Side-Chain Swaps in an Antibody Fv Against a Vibrio Regulator

The target was a Cro/Cl family transcriptional regulator from Vibrio: MNKLREFLNGLSPIDQSQFATDCGTTIASLRTAISKKSKLGAALCMKIEVQSHQKVTRLDLLSTTDCLAIWPNEFNRSNLELNL

The starting antibody Fv, with each chain numbered sequentially, was: VH: EVQLVESGAEVKKPGASVKVSCKASGYNFTVGQIHWVRQAPGQRLEWMGWINPDLDITKYSQKFQDRVTITRDTSASTAYMELSSLRSEDTAIYYCARYVVYLDDDTESGETIDEWYWGQGTLVTVSS VL: QSALTQPASVSGSPGQSITISCTGTSSDVGSLNYVSWFQQHPGKAPKLMLYDVSKRPSGVSSRFSGSKSGNTASLTISGLQAEDEADYYCSSLTISSKLVFGGGTKLTVL

The predicted pose of the binder on its target:
Amino acid sequence: MNKLREFLNGLSPIDQSQFATDCGTTIASLRTAISKKSKLGAALCMKIEVQSHQKVTRLDLLSTTDCLAIWPNEFNRSNLELNL
Amino acid sequence: EVQLVESGAEVKKPGASVKVSCKASGYNFTVGQIHWVRQAPGQRLEWMGWINPDLDITKYSQKFQDRVTITRDTSASTAYMELSSLRSEDTAIYYCARYVVYLDDDTESGETIDEWYWGQGTLVTVSS
Amino acid sequence: QSALTQPASVSGSPGQSITISCTGTSSDVGSLNYVSWFQQHPGKAPKLMLYDVSKRPSGVSSRFSGSKSGNTASLTISGLQAEDEADYYCSSLTISSKLVFGGGTKLTVL
């Protein structure tokens, strides 16, 4: 969540809103989720990675355990364990 | 403490170019925008453009878009503004300024705080 | 891009209230809530006094307040003090992610 916060803080308020819209959500929803440290849904995390051009990744937004559970074909256990 | 330190005053002839630097310290340089704003003696503030240092994305005022180039060097935490084809009416103080919108960490409401931090200004004098 | 329209000057006596207007268009002040106000004393860089129409930064006196109606934003200074004598600039983001300043207002405290 800190990476998402820093990424958004680099954008004007208008560009923050456009980014949120491009991710299929609202900037108010993203700000509230960051502020409350809420877990984001898998689809939203993927959209954030795509729309940020990988400046914010799914591993920046979700735990290693969650990424393994949601995307088992993209995150192999050996590779993630080496990174832990 | 956030600081923006601009390069020293410049004296230029008409037709030359000037490049003003803005060295940032006290924060993560990639967070926020750097704006360039000028003020001729006794005149109003004029917005020239901004850069997002992380994405290397720029926006320019229509008035200046053909003559201004804003760049950055993230390894030096420094932004630059270059103005070409100088005229006497370009004589002004040139400010760099950081604009950032933070989430208020003390609430869970999603409220934001705007901050502006200004450099000391760089006097550019254009005379024949 | 046209500057936002401000009165060239306003004046008031100590203890009074004054209001400075800032008129833009539907592409900035009218459609967005990203209006800021800056105070500038002679020889100094601008200082942020208000943002998002009416929000005060930490350390700015509650004597400064802001509002917006249609294409016009307003800065109100209550309990006017000698140190409030300065130039005041409004600014707005535009729908194209640019910034525009007003022409500035010289506040004189008599």

All structures and effects described here were predicted by computation and may differ from real binding.

The first design combined heavy N52L, D54Y, Y102W and S109L, and its predicted affinity was far lower. In CDR-H2, N52 had hydrogen-bonded to the backbone of target G10, and D54 had formed a salt bridge with target K55. In CDR-H3, Y102 and S109 had only grazed target N9 and T32. Leucine cannot make a side-chain hydrogen bond and tyrosine lacks the charge, but the complex could not be modelled reliably and no single swap could be blamed.

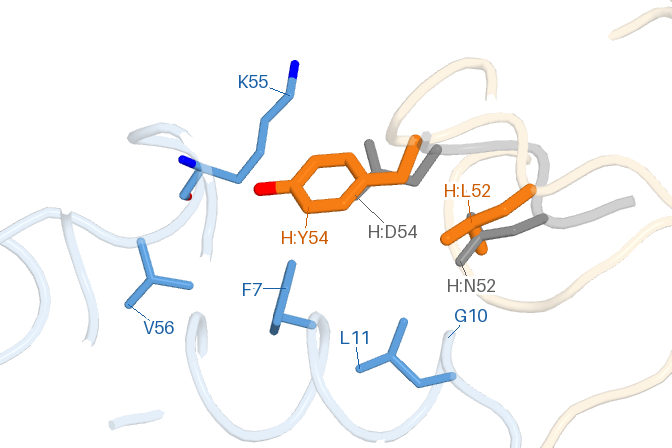
Heavy D54Y and N52L near target F7, G10 and K55, with old side chains in gray, new ones in orange and target residues in blue. The close-ups each come from a single predicted structure, whose polar contacts are dashed; a bond that most other predictions lack is treated as absent in the text.

Light L93G, in CDR-L3, brought a large predicted loss. The leucine had rested against target P13 and I14, a nonpolar patch at the start of a helix. Glycine has no side chain to cover such a patch, which probably explains why no dependable binding arrangement emerged.

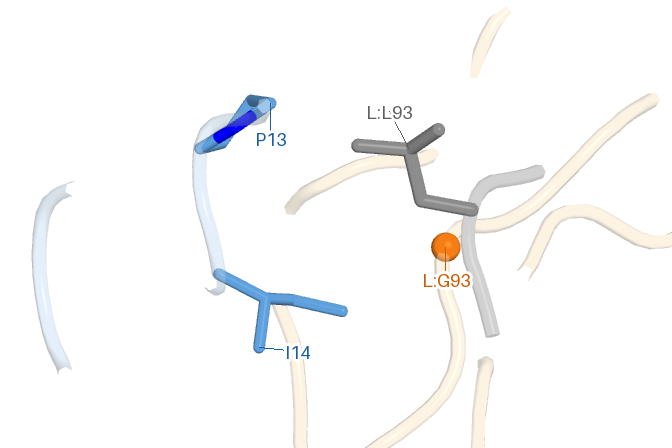
Light L93G beside target P13 and I14.

Heavy G32S, D54Q and E108H were made together with light Y34Q, and predicted affinity fell steeply. Heavy G32 had lain at the edge of target N9 and G10, while D54 and E108 had met target K55 and K36. Light Y34, in CDR-L1, had covered target P13 and I14. The design gave up acids near lysines and an aromatic ring on nonpolar surface, and its uncertain structure left these effects unresolved.

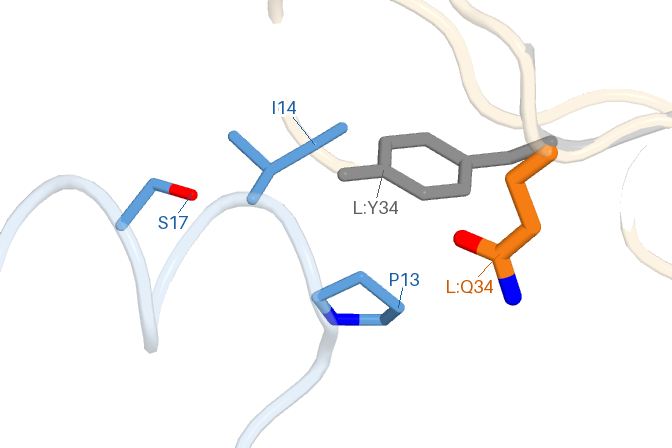
Light Y34Q, laid onto the earlier design's pose, near target P13, I14 and S17.

With light L93V, predicted affinity was lower. Valine is hydrophobic but shorter than leucine, and it scarcely reached target P13 and I14. Heavy Q33 and light S97 picked up contacts with target S12, yet these apparently did not compensate for the looser fit.

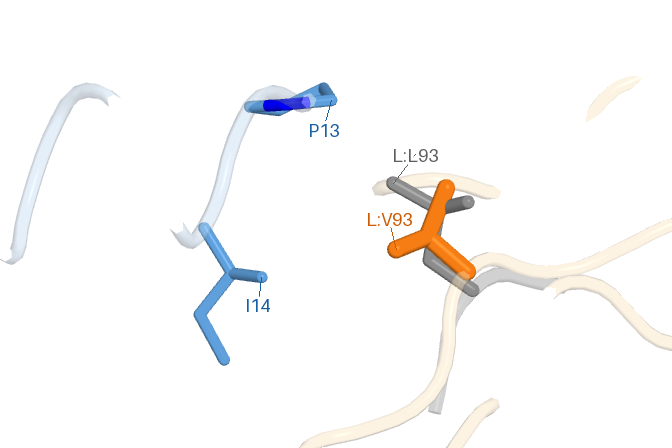
Light L93V beside target P13 and I14.

Light T94I, at the next position in CDR-L3, also gave a predicted loss. Threonine and isoleucine both merely brushed target I14, so the greater hydrophobicity bought no new packing. The contacts did not explain the decline.

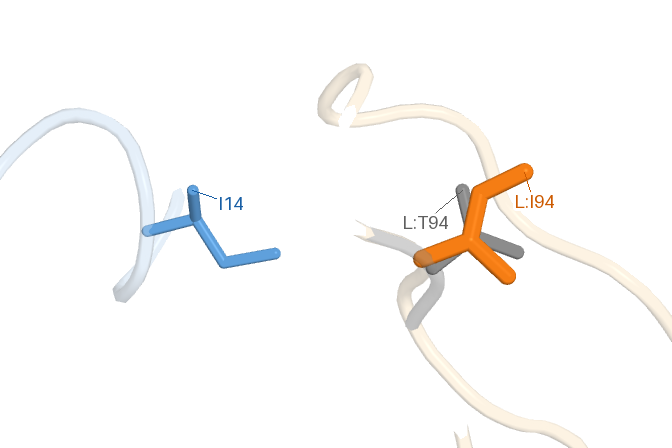
Light T94I near target I14.

A design carrying heavy Y99L and T107I with light Y34F and I95T had much lower predicted affinity and no trustworthy docked structure. Heavy Y99 had leaned on target P13, and the backbone of heavy T107 had hydrogen-bonded to target S35. Light Y34 had covered target P13 and I14, with light I95 just touching the latter. Several residues around the same patch changed at once, so the cost of removing the Y34 hydroxyl alone remained unknown.

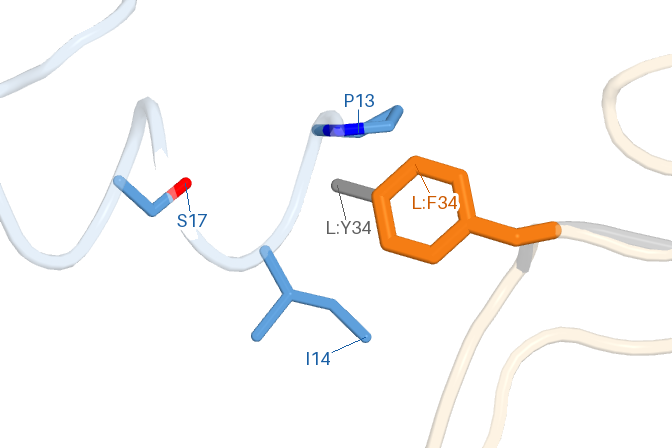
Light Y34F, laid onto the earlier design's pose, near target P13, I14 and S17.

The single swap light L32G produced a large predicted loss. This CDR-L1 leucine had made only glancing contact with target I14, too little to explain why the model could no longer place the antibody with confidence. It may have supported its own loop, which glycine would leave more flexible.

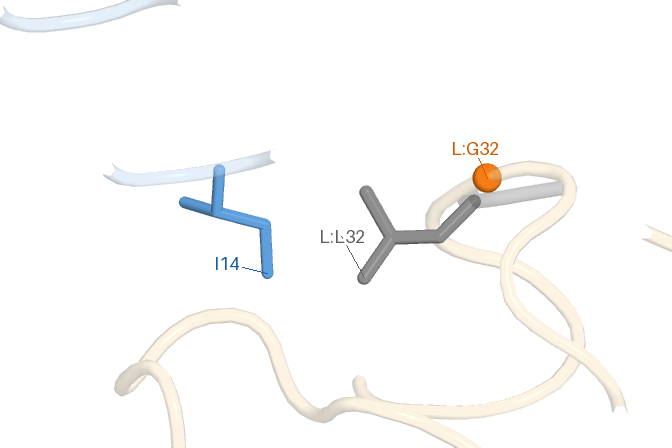
Light L32G, laid onto the earlier design's pose, near target I14.

Predicted affinity was also far lower after heavy G32L, in CDR-H1. The glycine had sat just within reach of target N9 and G10, and the leucine variant yielded no reliable complex. There may have been no room for a large side chain, or the loop may have needed a backbone conformation that glycine adopts easily.

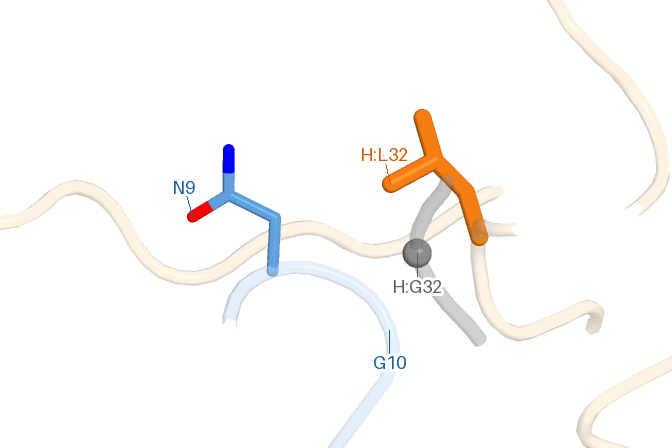
Heavy G32L near target N9 and G10.

Heavy S109R left predicted affinity essentially unchanged. Serine had skimmed target T32, and arginine skimmed both T32 and S35, while the backbone hydrogen bond from heavy T107 to target S35 disappeared. This peripheral position seemed to tolerate a long, charged side chain without profiting from it. The starting Fv remained the parent sequence.

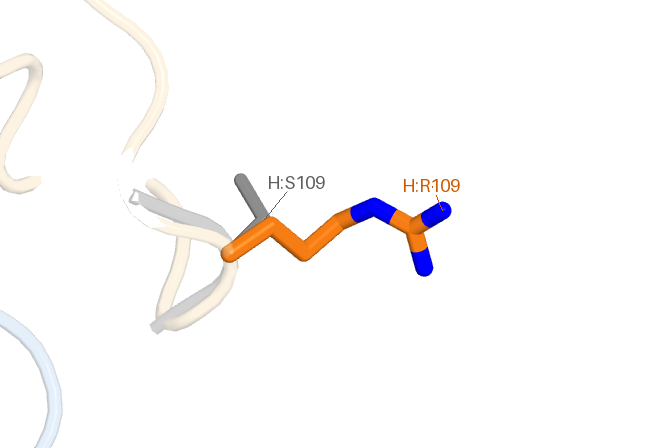
Heavy S109R, with no target residue close enough to be drawn.

Heavy D54N gave a predicted gain. Asparagine kept the packing against target K55 but gave up the salt bridge, and heavy Y99 gained contact with target S12. An exposed salt bridge can be worth little, because both charges must shed water to form it, so a neutral residue of the same shape may have fitted at lower cost. This design became the parent sequence.

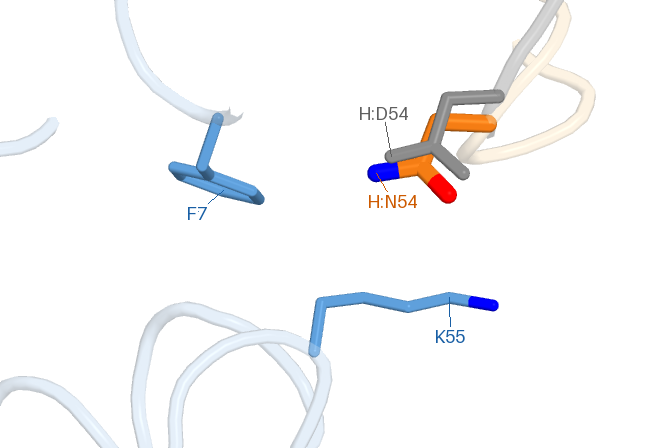
Heavy D54N beside target F7 and K55.

Combining heavy V31Y, Q33S and V100Y with light L93Y led to a large predicted loss. Heavy V31 had packed against target E6 and N9, heavy V100 against N9, and light L93 against P13 and I14. Heavy Q33 had lightly touched target G10, S12 and D15. Putting tyrosines in place of three aliphatic residues could have crowded the interface, although no credible structure was available to confirm this.

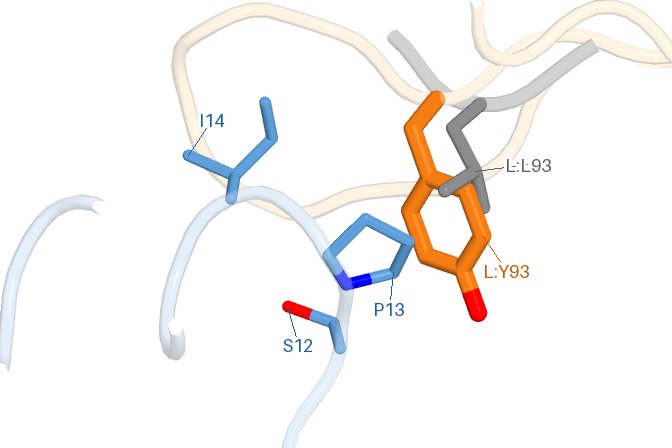
Light L93Y near target S12, P13 and I14.

Light L93F lowered predicted affinity. The ring lay against target S12 and P13 and no longer packed against I14, while heavy Q33 gained contact with S12. Together with the glycine and valine designs, this suggested that leucine had the length and shape to cover P13 and I14 at once.

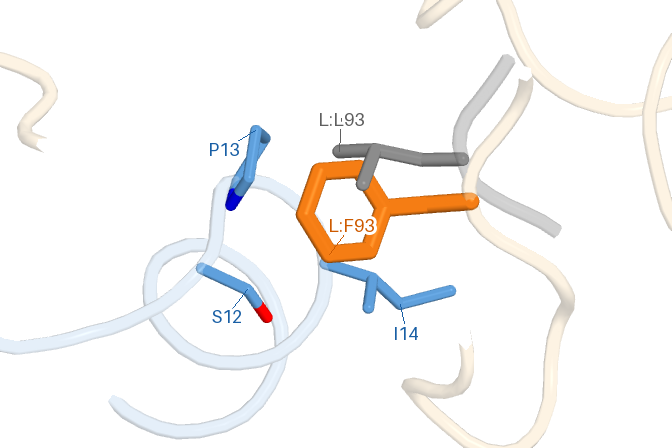
Light L93F beside target S12, P13 and I14.

For heavy N52Y, the predicted loss was large, and the antibody's position became uncertain. The small amide of asparagine had hydrogen-bonded to the backbone of target G10. Tyrosine can also donate a hydrogen bond, but from the far end of a bulky ring, and it probably could not fit so close to the target's main chain.

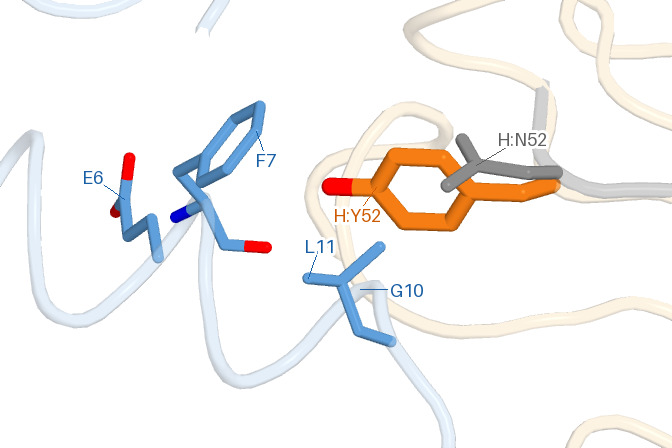
Heavy N52Y, laid onto the earlier design's pose, near target E6, F7, G10 and L11.

Light S97H, in CDR-L3, made predicted affinity much lower. Like the serine, histidine hydrogen-bonded to target D15, and it added packing against I14 and D15. The contacts therefore did not account for the result, although strain from accommodating the larger ring was one possibility.

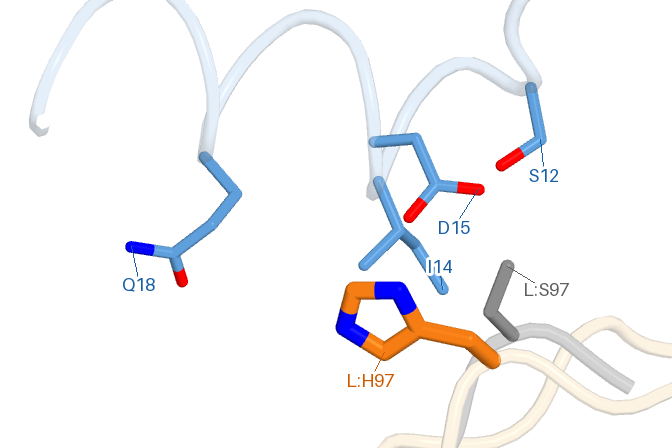
Light S97H near target S12, I14, D15 and Q18.

Heavy V101N, L103M and G110I were combined with light L99V, and predicted affinity was higher. In CDR-H3, N101 kept valine's contact with target P13 and added hydrogen bonding to target Q16 through both its backbone and its side chain. M103 retained leucine's contacts with target R31 and I34 and extended to S35. I110 settled against target R31, whose long aliphatic stem offers nonpolar surface, where glycine had hardly touched R31 and S35. Light position 99 made no consistent target contact with either residue. This design alone could not apportion the credit, and all four swaps entered the parent sequence.

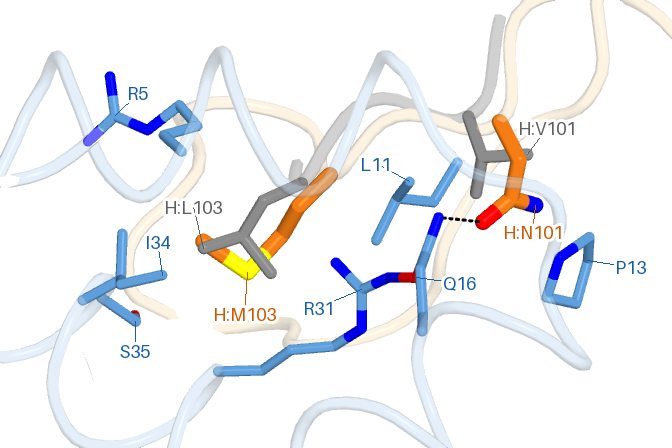
Heavy L103M and V101N near target P13, Q16, R31, I34 and S35.

Heavy Y102R brought a further predicted gain. Tyrosine in the parent sequence and arginine in the new design both packed against target N9. The new interaction appeared elsewhere, between the backbone of heavy E108 and target S35, which suggested that arginine helped indirectly by letting CDR-H3 settle differently. The swap was carried forward.

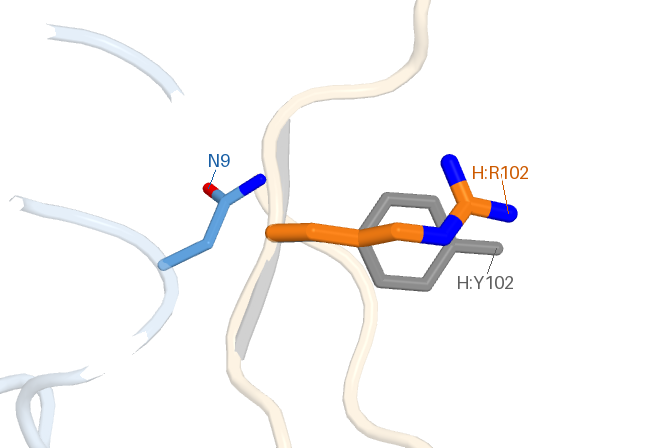
Heavy Y102R beside target N9.

The reversion heavy N101V caused a large predicted loss. Valine still touched target P13, but the hydrogen bonding to Q16 vanished. Farther along the loop, heavy M103 and E108 lost their contacts with target S35, and heavy D105 lost its salt bridge with target R5. This design isolated the value of N101 in the parent sequence, where its amide appeared to anchor much of CDR-H3.

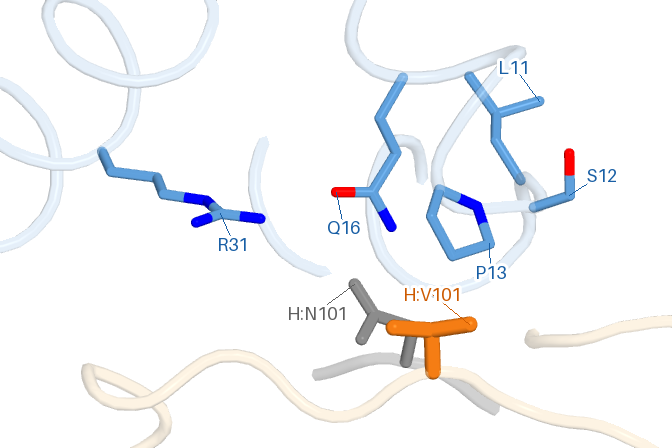
Heavy N101V near target P13, Q16 and R31.

With heavy N101R, S109V and I110V plus light L93E, predicted affinity was lower. R101 packed against target P13 and Q16 and kept the backbone hydrogen bond, but it lost the side-chain bond and placed a positive charge near target R31. V110 reached only R31, whereas isoleucine in the parent sequence had spanned target A28, R31 and T32. Position 109 stayed clear of the target. Light E93 retained the packing on target P13 and I14 and added hydrogen bonds to S12 and the I14 backbone.

Elsewhere in that design, heavy Q33 and light L32 gained contacts with target S12 and I14, while heavy Y99, R102 and E108 lost theirs with target S12, N9 and S35. Charge repulsion and reduced packing were plausible causes of the decline, but the swaps could not be judged separately.

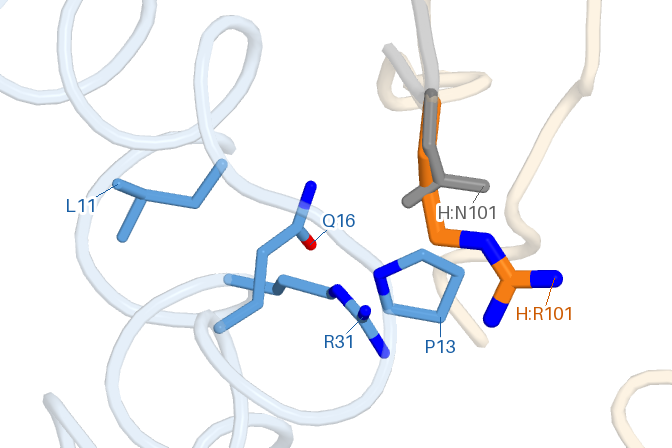
Heavy N101R near target L11, P13, Q16 and R31.

The best design overall carried heavy D54N, V101N, Y102R, L103M and G110I with light L99V. Its interface was modelled with confidence, and its predicted affinity was far higher than that of the starting Fv.

Its sequence was: VH: EVQLVESGAEVKKPGASVKVSCKASGYNFTVGQIHWVRQAPGQRLEWMGWINPNLDITKYSQKFQDRVTITRDTSASTAYMELSSLRSEDTAIYYCARYVNRMDDDTESIETIDEWYWGQGTLVTVSS VL: QSALTQPASVSGSPGQSITISCTGTSSDVGSLNYVSWFQQHPGKAPKLMLYDVSKRPSGVSSRFSGSKSGNTASLTISGLQAEDEADYYCSSLTISSKVVFGGGTKLTVL

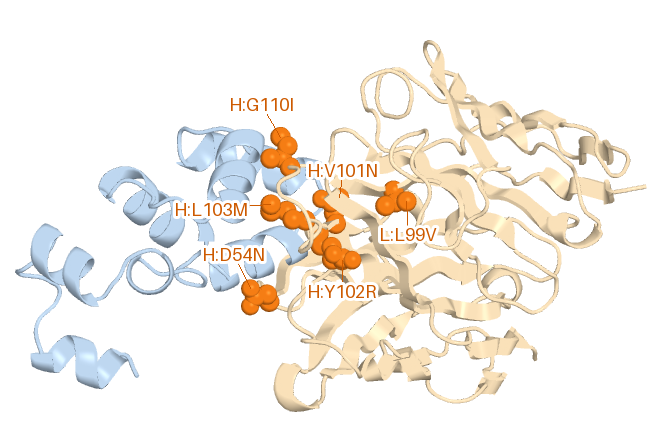
The whole final complex, with the target in pale blue, the binder in pale orange and side chains that differ from the start as orange spheres.

Against this target, the predictions favored close nonpolar cover of P13 and I14, supplied by light L93 and Y34, with heavy Y99 alongside P13. Around that patch they favored compact polar side chains: heavy N101 for target Q16, heavy N52 for the G10 backbone and light S97 for D15. At target K55, neutral heavy N54 was preferred to aspartate, with heavy L55 packing beside it.

The favored design also laid heavy M103 and I110 along the target helix running from A28 to S35, although neither swap was tested alone. Heavy V31, V100 and R102 gathered around target N9, and heavy D105 paired with target R5.

The predictions argued against shortening or enlarging light L93, stripping the side chain from light L32, adding bulk at heavy 32, heavy 52 or light 97, and returning heavy 101 to valine. More tentatively, they discouraged a positive charge beside target R31. Throughout, they favored side chains of the right size and hydrogen-bonding reach over those that simply added contacts.